# Nanobody edits against a Rubrivivax lysozyme inhibitor domain

A surface of short strands and loops asks a binder to satisfy exposed backbone groups and charges of both signs, with only scattered hydrophobic side chains to hold on to. That is the problem at this site on the C-type lysozyme inhibitor domain-containing protein from Rubrivivax.

Target sequence: MKRLVFFAPVAATACAAPTVDEIHALFACDDGRTLDVVFVPERELARLAWDGDTLELPQQRTGSGYAYSNGRVGLRGKGTELQLEIGRRVPVDCREVRRKPLAER

Starting nanobody: DVQLQESGGGSVQAGGSLTLSCTASGLGGGKNLMGWYRQAPGKERELIATILDNGDANYKDSVQGRFIITRDNTGDNTKSTVTLQMNRLKPEDTAVYYCNTQTVGFGGATWGQGTRVTVSS

This is the structural model for those sequences.
């Protein structure tokens, strides 16, 4: 009397990667800086590359366009144009030079 | 060290053309954005055109259709030449023109010395 036990390995094949819609945008500013921004609409935030770090900027209410700020650094824009706001300084005008959804990454 | 050299500035009558050139050397081989800026007398410096290392260009509305930015890189991306063809020049285009380069995602930028463009009416 022989028992054959089949342990088929579970083929863990279709673990779909989580998809989060992120919009990667690059802006060039009048003061010569480049802003590397990732908008994450589902999380109501933007991530801004800043001197080797990343700032998280919560979405703010606005009448038109968009606004993101952590209270010190802010992005306020509409269409392809935005203003970079740093503290109480005069806002810096910036223009989008690239926009790319990152859905496949 | 990154070095930038602008050339091609000068005086021209309204309706004329000029070609500015910017040669960048000592680039680190990463992605860079190169751009042309200008500063008119008594005004703030403004960005007028950009070009990525892959050749994608962007223009401020005031120069769109009149100015053409192009870029030629060495195969290892350590040297680039960026050209700004300026057509149908207006007196309002009178400014010092600056070339700029930055590595994408970092705050540091390298500026040229500037080249003066004068457009007479």
């Amino acid at each position: 009397m022989k028992r054959l036990v089949f342990f088929a390995p579970v083929a863990a094949t279709a673990c779909a990667a989580p998809t989060v819609d992120e919009i990667h945008a690059l802006f060039a500013c009048d003061d010569g800086r480049t802003l590397d921004v990732v908008f994450v609409p589902e999380r109501e935030l933007a991530r801004l590359a800043w001197d080797g770090d990343t700032l998280e900027l919560p979405q703010q209410r606005t009448g038109s366009g968009y606004a993101y700020s952590n209270g010190r650094v802010g992005l306020r824009g509409k269409g392809t144009e935005l203003q970079l706001e740093i503290g109480r300084r005069v806002p810096v005008d910036c223009r989008e030079v690239r926009r790319k959804p990152l859905a496949e990454r | 060290d990154v070095q930038l050299q602008e050339s091609g500035g000068g005086s021209v009558q309204a309706g004329g053309s000029l070609t500015l050139s910017c040669t960048a050397s000592g680039l680190g081989g990463g992605k860079n954005l190169m751009g042309w800026y200008r500063q008119a007398p008594g005004k703030e410096r403004e960005l007028i055109a950009t070009i990525l290392d892959n050749g994608d260009a962007n223009y401020k509305d005031s120069v769109q259709g009149r100015f053409i930015i192009t870029r030629d890189n060495t195969g290892d991306n350590t040297k680039s030449t960026v050209t700004l063809q300026m057509n149908r020049l207006k007196p309002e285009d009178t400014a010092v023109y600056y070339c700029n380069t930055q590595t994408v995602g970092f705050g540091g930028a390298t500026w040229g010395q500037g080249t003066r463009v004068t457009v007479s009416s």

All structures and outcomes here come from computation, not from experiment. Numbering is sequential along each chain and follows no antibody scheme. Edits are always to the binder, and each variant is made from and compared with the incumbent, the best design so far.

## CDR1, CDR2 and CDR3 across the target's strands

Serine in place of Leu33, in CDR1, ranks lower. The leucine only grazes target Ala28, Thr34 and Val97, yet the variant has no reliable pose. Such faint contacts do not explain the loss.

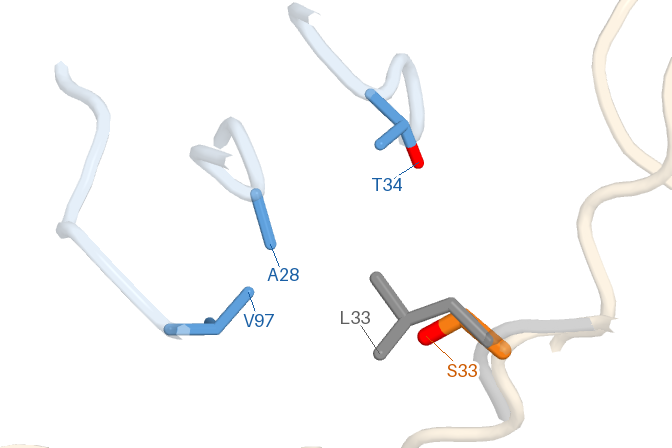
Serine (orange) in place of Leu33 (gray), overlaid on the earlier pose, with target Ala28, Thr34 and Val97 (blue). Here and below, any dashes link polar atoms that lie close in one sampled model; the text follows the consensus of the predictions, so the two can differ.

A variant with isoleucine in place of Leu33, leucine in place of Asp56 (CDR2), tryptophan in place of Asn100 and alanine in place of Gly107 (both CDR3) ranks lower. All four original residues touch the target only lightly, and the new pose is too uncertain to implicate any one edit.

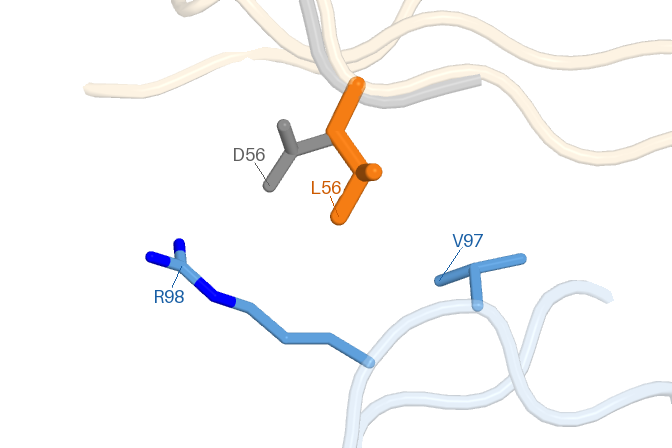
Leucine in place of Asp56, overlaid on the earlier pose, with target Val97 and Arg98.

With tryptophan in place of Leu52, serine in place of Asn58, valine in place of Tyr59 and phenylalanine in place of Asn100, the design ranks lower. In the incumbent's CDR2, Leu52 rests on target Arg98 and Asn58 on target Val97. The edits may disturb that fit, but no dependable pose shows how.

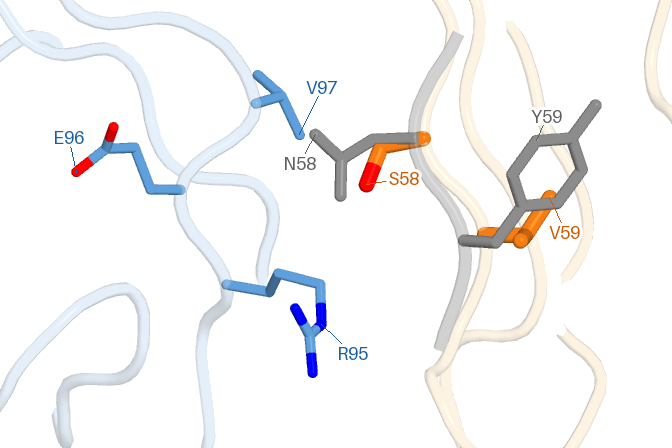
Serine in place of Asn58 and valine in place of Tyr59, overlaid on the earlier pose, with target Arg95 to Val97.

Methionine in place of Leu52 with tyrosine in place of Asn58 ranks lower. The pose is again unresolved. Longer side chains may fit poorly against target Val97 and Arg98.

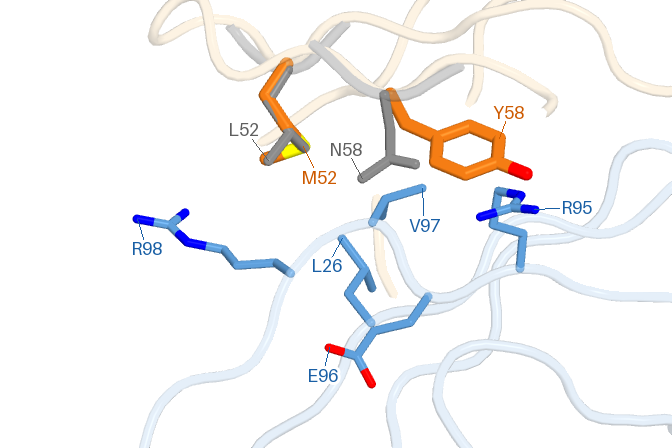
Methionine in place of Leu52 and tyrosine in place of Asn58, overlaid on the earlier pose, with target Leu26, Val97 and Arg98.

Tryptophan in place of Phe106, in CDR3, ranks about the same. Neither ring keeps steady contact with the target. Binder Leu47 and Lys60 gain contacts with target Arg95, to no clear benefit, and the edit is not kept.

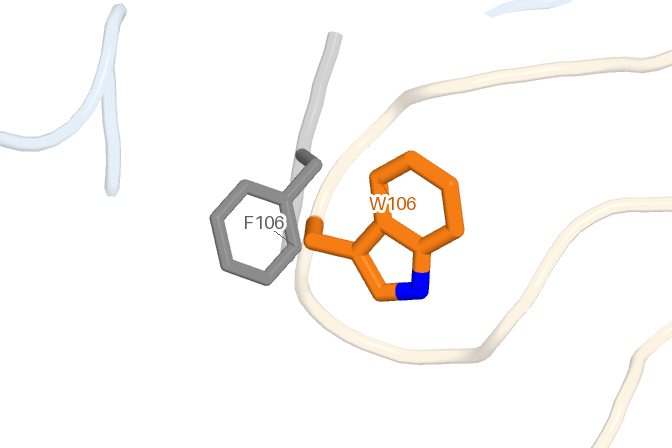
Tryptophan in place of Phe106, with no target residue near enough to draw.

Tryptophan in place of Leu33, tyrosine in place of Asn58 and phenylalanine in place of both Asn100 and Gln102 together rank lower. Gln102 hydrogen-bonds to target Gly32 and Thr34, as a phenyl ring cannot. With several edits and no trustworthy pose, that is only one possible cause.

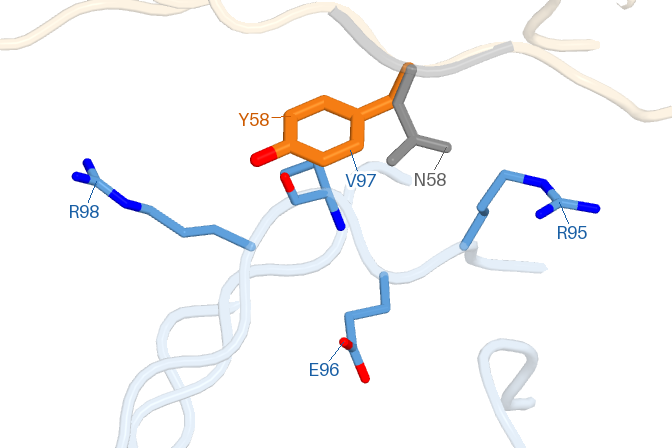
Tyrosine in place of Asn58, overlaid on the earlier pose, with target Arg95 to Arg98.

## Around target Arg98 and Asp51

Aspartate in place of Asn54, in CDR2, with threonine in place of Gly107 ranks higher and becomes the incumbent. Where Asn54 merely brushes target Arg98, Asp54 forms a salt bridge. Thr107 turns a glancing contact with target Asp51 into hydrogen bonds and packs against target Trp50, while binder Gly105 gains a backbone bond to the same aspartate. Either edit could account for the gain.

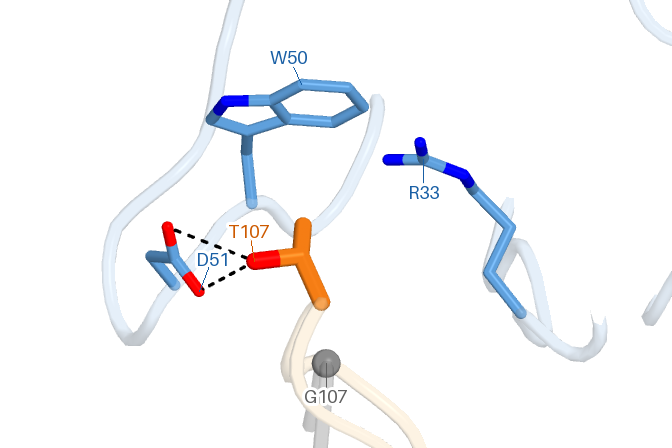
Threonine in place of Gly107, with target Arg33, Trp50 and Asp51.

Tryptophan in place of Asp56 leaves the ranking about level and is not carried forward. A salt bridge to target Arg98 goes, but the indole still lies against that arginine and the residue hydrogen-bonds to the backbone of target Val97, apparently an even trade.

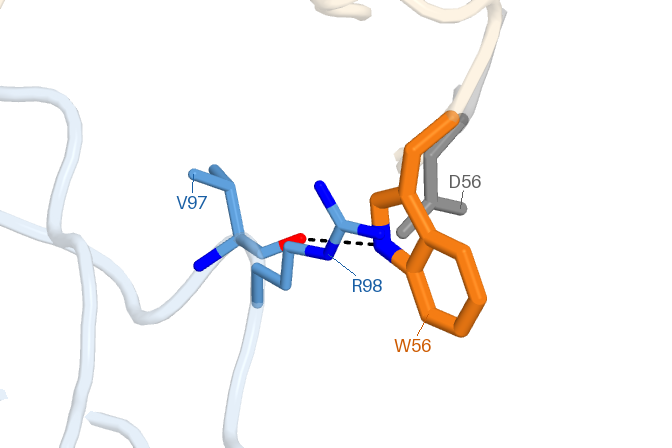
Tryptophan in place of Asp56, with target Val97 and Arg98.

Serine in place of Asp56 with alanine in place of Gly105 ranks far lower. The originals supply a salt bridge to target Arg98 and a backbone bond to target Asp51, and the variant cannot be placed with confidence. Since position 56 can lose its charge without penalty, the loop may need glycine's flexibility, though serine may also lack tryptophan's compensating contacts.

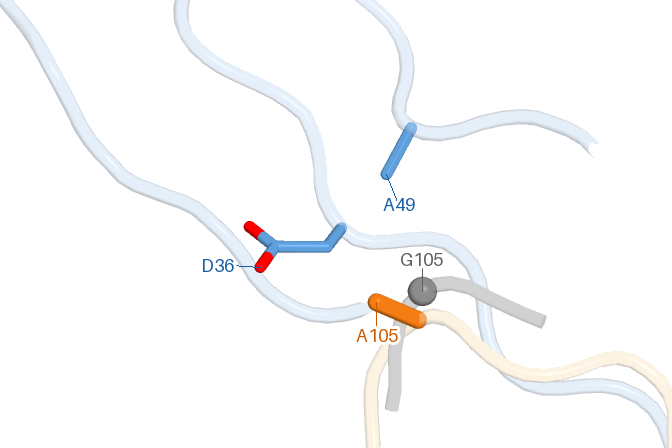
Alanine in place of Gly105, with target Asp36 and Ala49.

On this incumbent, tryptophan in place of Phe106 ranks about the same and is set aside. The phenylalanine now lies on target Asp51 and Gly52, whereas the indole moves to target Arg33 and Trp50. The new packing may be offset by binder Gly105 and Thr107 losing their backbone bonds to target Asp51.

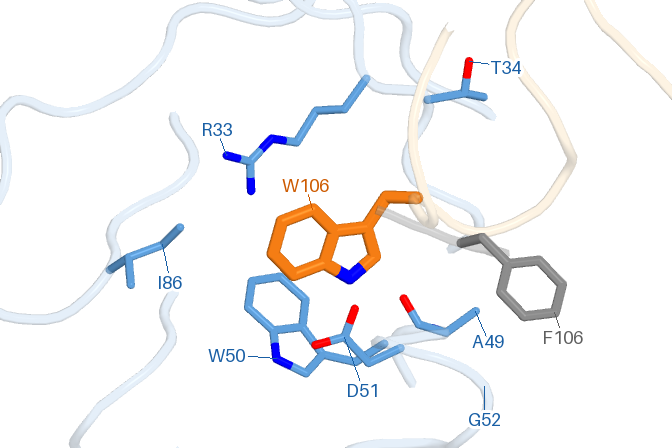
Tryptophan in place of Phe106, with target Arg33, Trp50, Asp51 and Gly52.

## CDR3 along target Gly32 to Thr34

Asparagine in place of Gln102 ranks far higher and is carried forward. The incumbent's glutamine hydrogen-bonds only to the backbone of target Thr34, while asparagine also reaches that threonine's side chain and the backbone of target Gly32. Binder Gly105 adds a backbone bond to target Thr34, and Thr107 settles against target Arg33. An amide one methylene shorter seems to let CDR3 sit closer to the strand.

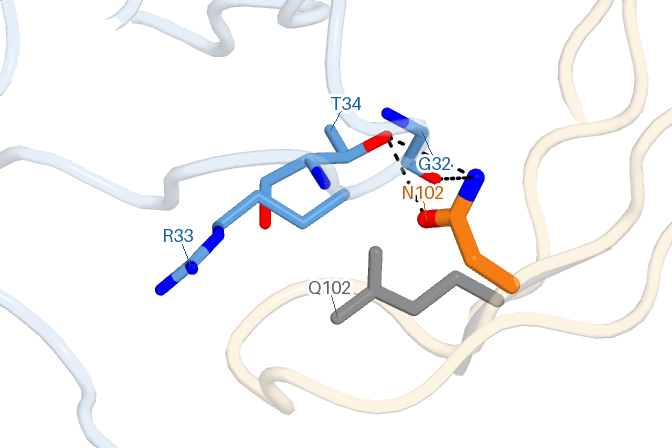
Asparagine in place of Gln102, with target Gly32, Arg33 and Thr34.

The variant with aspartate in place of Asn102 and proline in place of Ala109 ranks lower. Proline meets target Gly32 more fully than alanine does, but Asp102 loses the hydrogen bonds to that glycine and to the target's Thr34 side chain. Binder Gly105 also lets go of that threonine. A carboxylate cannot donate hydrogen bonds as an amide does, a plausible cause, although the proline may contribute.

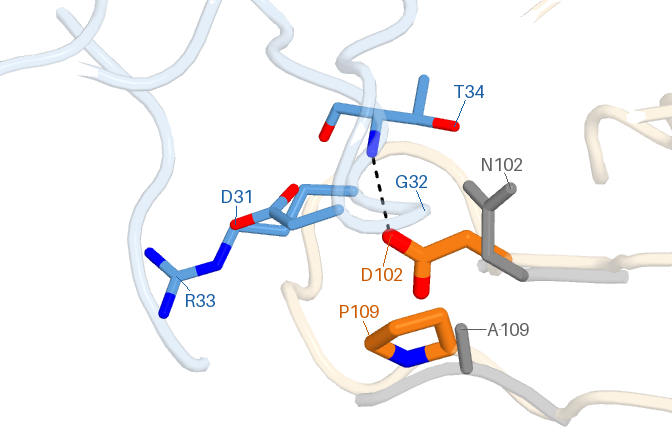
Aspartate in place of Asn102 and proline in place of Ala109, with target Asp31 to Thr34.

## The Arg98 flank and the CDR3 tip

Phenylalanine in place of Lys31, in CDR1, ranks far lower. The lysine sits near the like charges of target Arg98 and Lys100, so a neutral ring lying on target Leu26 looks attractive. Binder Asn58 does lose a hydrogen bond to target Arg95, but the contacts hardly explain so large a drop.

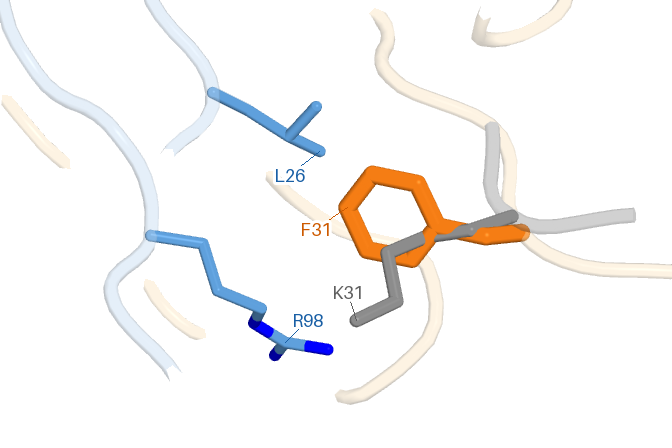
Phenylalanine in place of Lys31, the old binder overlaid on the new pose, with target Leu26 and Arg98.

Asparagine in place of Asp54, combined with leucine in place of Phe106, ranks far lower. Position 54 loses its salt bridge to target Arg98, and position 106 leaves target Asp51 and Gly52 for Arg33 and Trp50. Binder Thr103 gains backbone bonds, but framework Tyr37 loses its bond to target Cys29. The result fits a role for the Asp54 charge without isolating it.

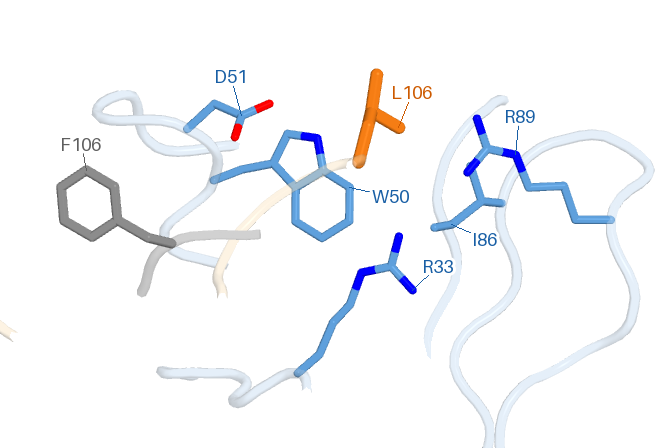
Leucine in place of Phe106, the old binder overlaid on the new pose, with target Arg33, Trp50 and Asp51.

Serine in place of Leu33, arginine in place of Thr103, tryptophan in place of Phe106 and serine in place of Gly108 together rank higher, and all four are kept. Trp106 covers target Asp51 and Gly52 as phenylalanine does, Ser33 and Arg103 only skim target Thr34, and Ser108 makes no lasting contact. The contacts leave the gain unexplained. Alone on earlier designs, Ser33 ranks lower and Trp106 level, so context appears to matter.

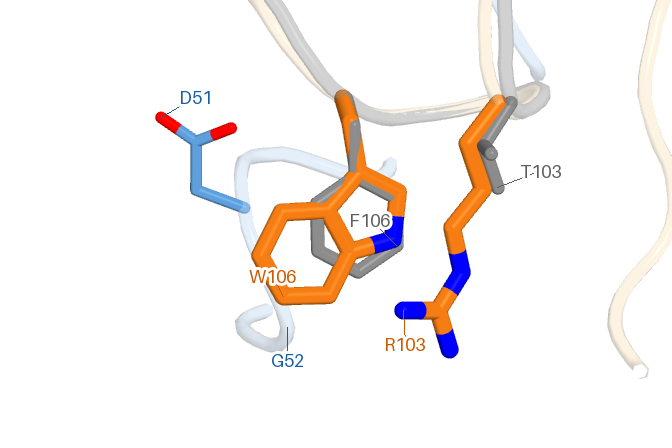
Tryptophan in place of Phe106 and arginine in place of Thr103, with target Asp51 and Gly52.

## The polar side chains of CDR3

With histidine in place of Asn102 and valine in place of Thr107, the design ranks far lower. Of asparagine's hydrogen bonds, histidine retains only the one to the backbone of target Thr34. Valine resembles threonine in shape but lacks its hydroxyl, and it touches target Asp51 without hydrogen-bonding. Lost polar contacts at either position could be responsible.

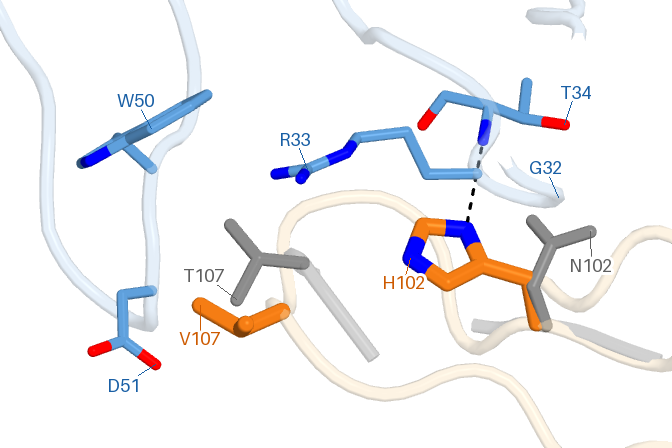
Histidine in place of Asn102 and valine in place of Thr107, with target Gly32 to Thr34, Trp50 and Asp51.

Threonine in place of Asn100 with tryptophan in place of Asn102 ranks far lower. Both asparagines hydrogen-bond to the backbone of target Gly32. Neither replacement holds a steady contact, and the nanobody adopts a different pose, perhaps because an indole cannot fit along the strand.

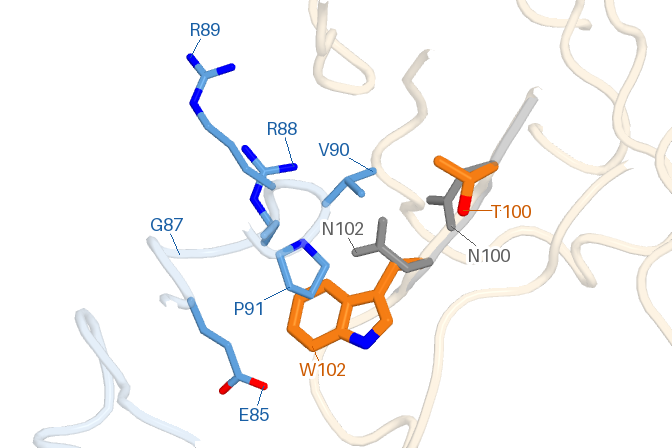
Threonine in place of Asn100 and tryptophan in place of Asn102, the old binder overlaid on the new pose, with target Glu85 and Gly87 to Pro91.

## The whole interface

The best design carries Ser33, Asp54, Asn102, Arg103, Trp106, Thr107 and Ser108. It ranks far higher than the start, and its interface is predicted with confidence.

Best design: DVQLQESGGGSVQAGGSLTLSCTASGLGGGKNSMGWYRQAPGKERELIATILDDGDANYKDSVQGRFIITRDNTGDNTKSTVTLQMNRLKPEDTAVYYCNTNRVGWTSATWGQGTRVTVSS

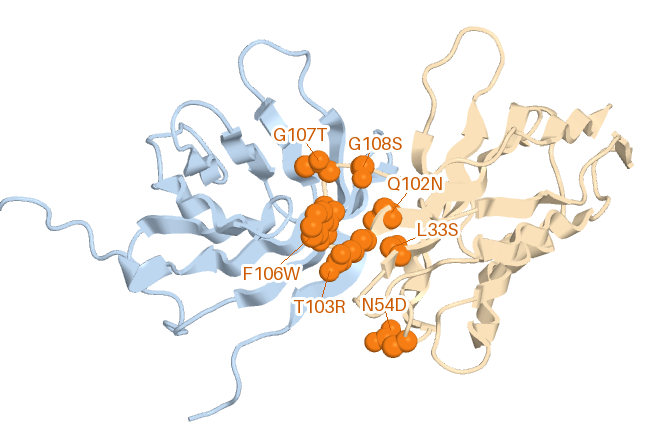
The final complex, with the target pale blue, the binder pale orange and side chains that differ from the start as orange spheres.

The predictions favor a binder whose CDR3 hydrogen-bonds closely to target Gly32, Thr34 and Asp51. The clearest preference is for asparagine at position 102. Asn100, a flexible Gly105 and a hydroxyl-bearing Thr107 also appear useful, though that evidence comes from combined edits. Position 106 accepts phenylalanine or tryptophan.

Facing target Arg98, the favored CDR2 has an acid at 54, while 56 tolerates aspartate or tryptophan. It keeps Leu52 and Asn58, and framework Tyr37, Leu47 and Trp111 cover target Ala28 to Gly32.

The predictions disfavor variants with a ring or an acid at 102, with larger side chains at 52 and 58 together, or with phenylalanine in place of Lys31, however awkward that lysine's charge looks.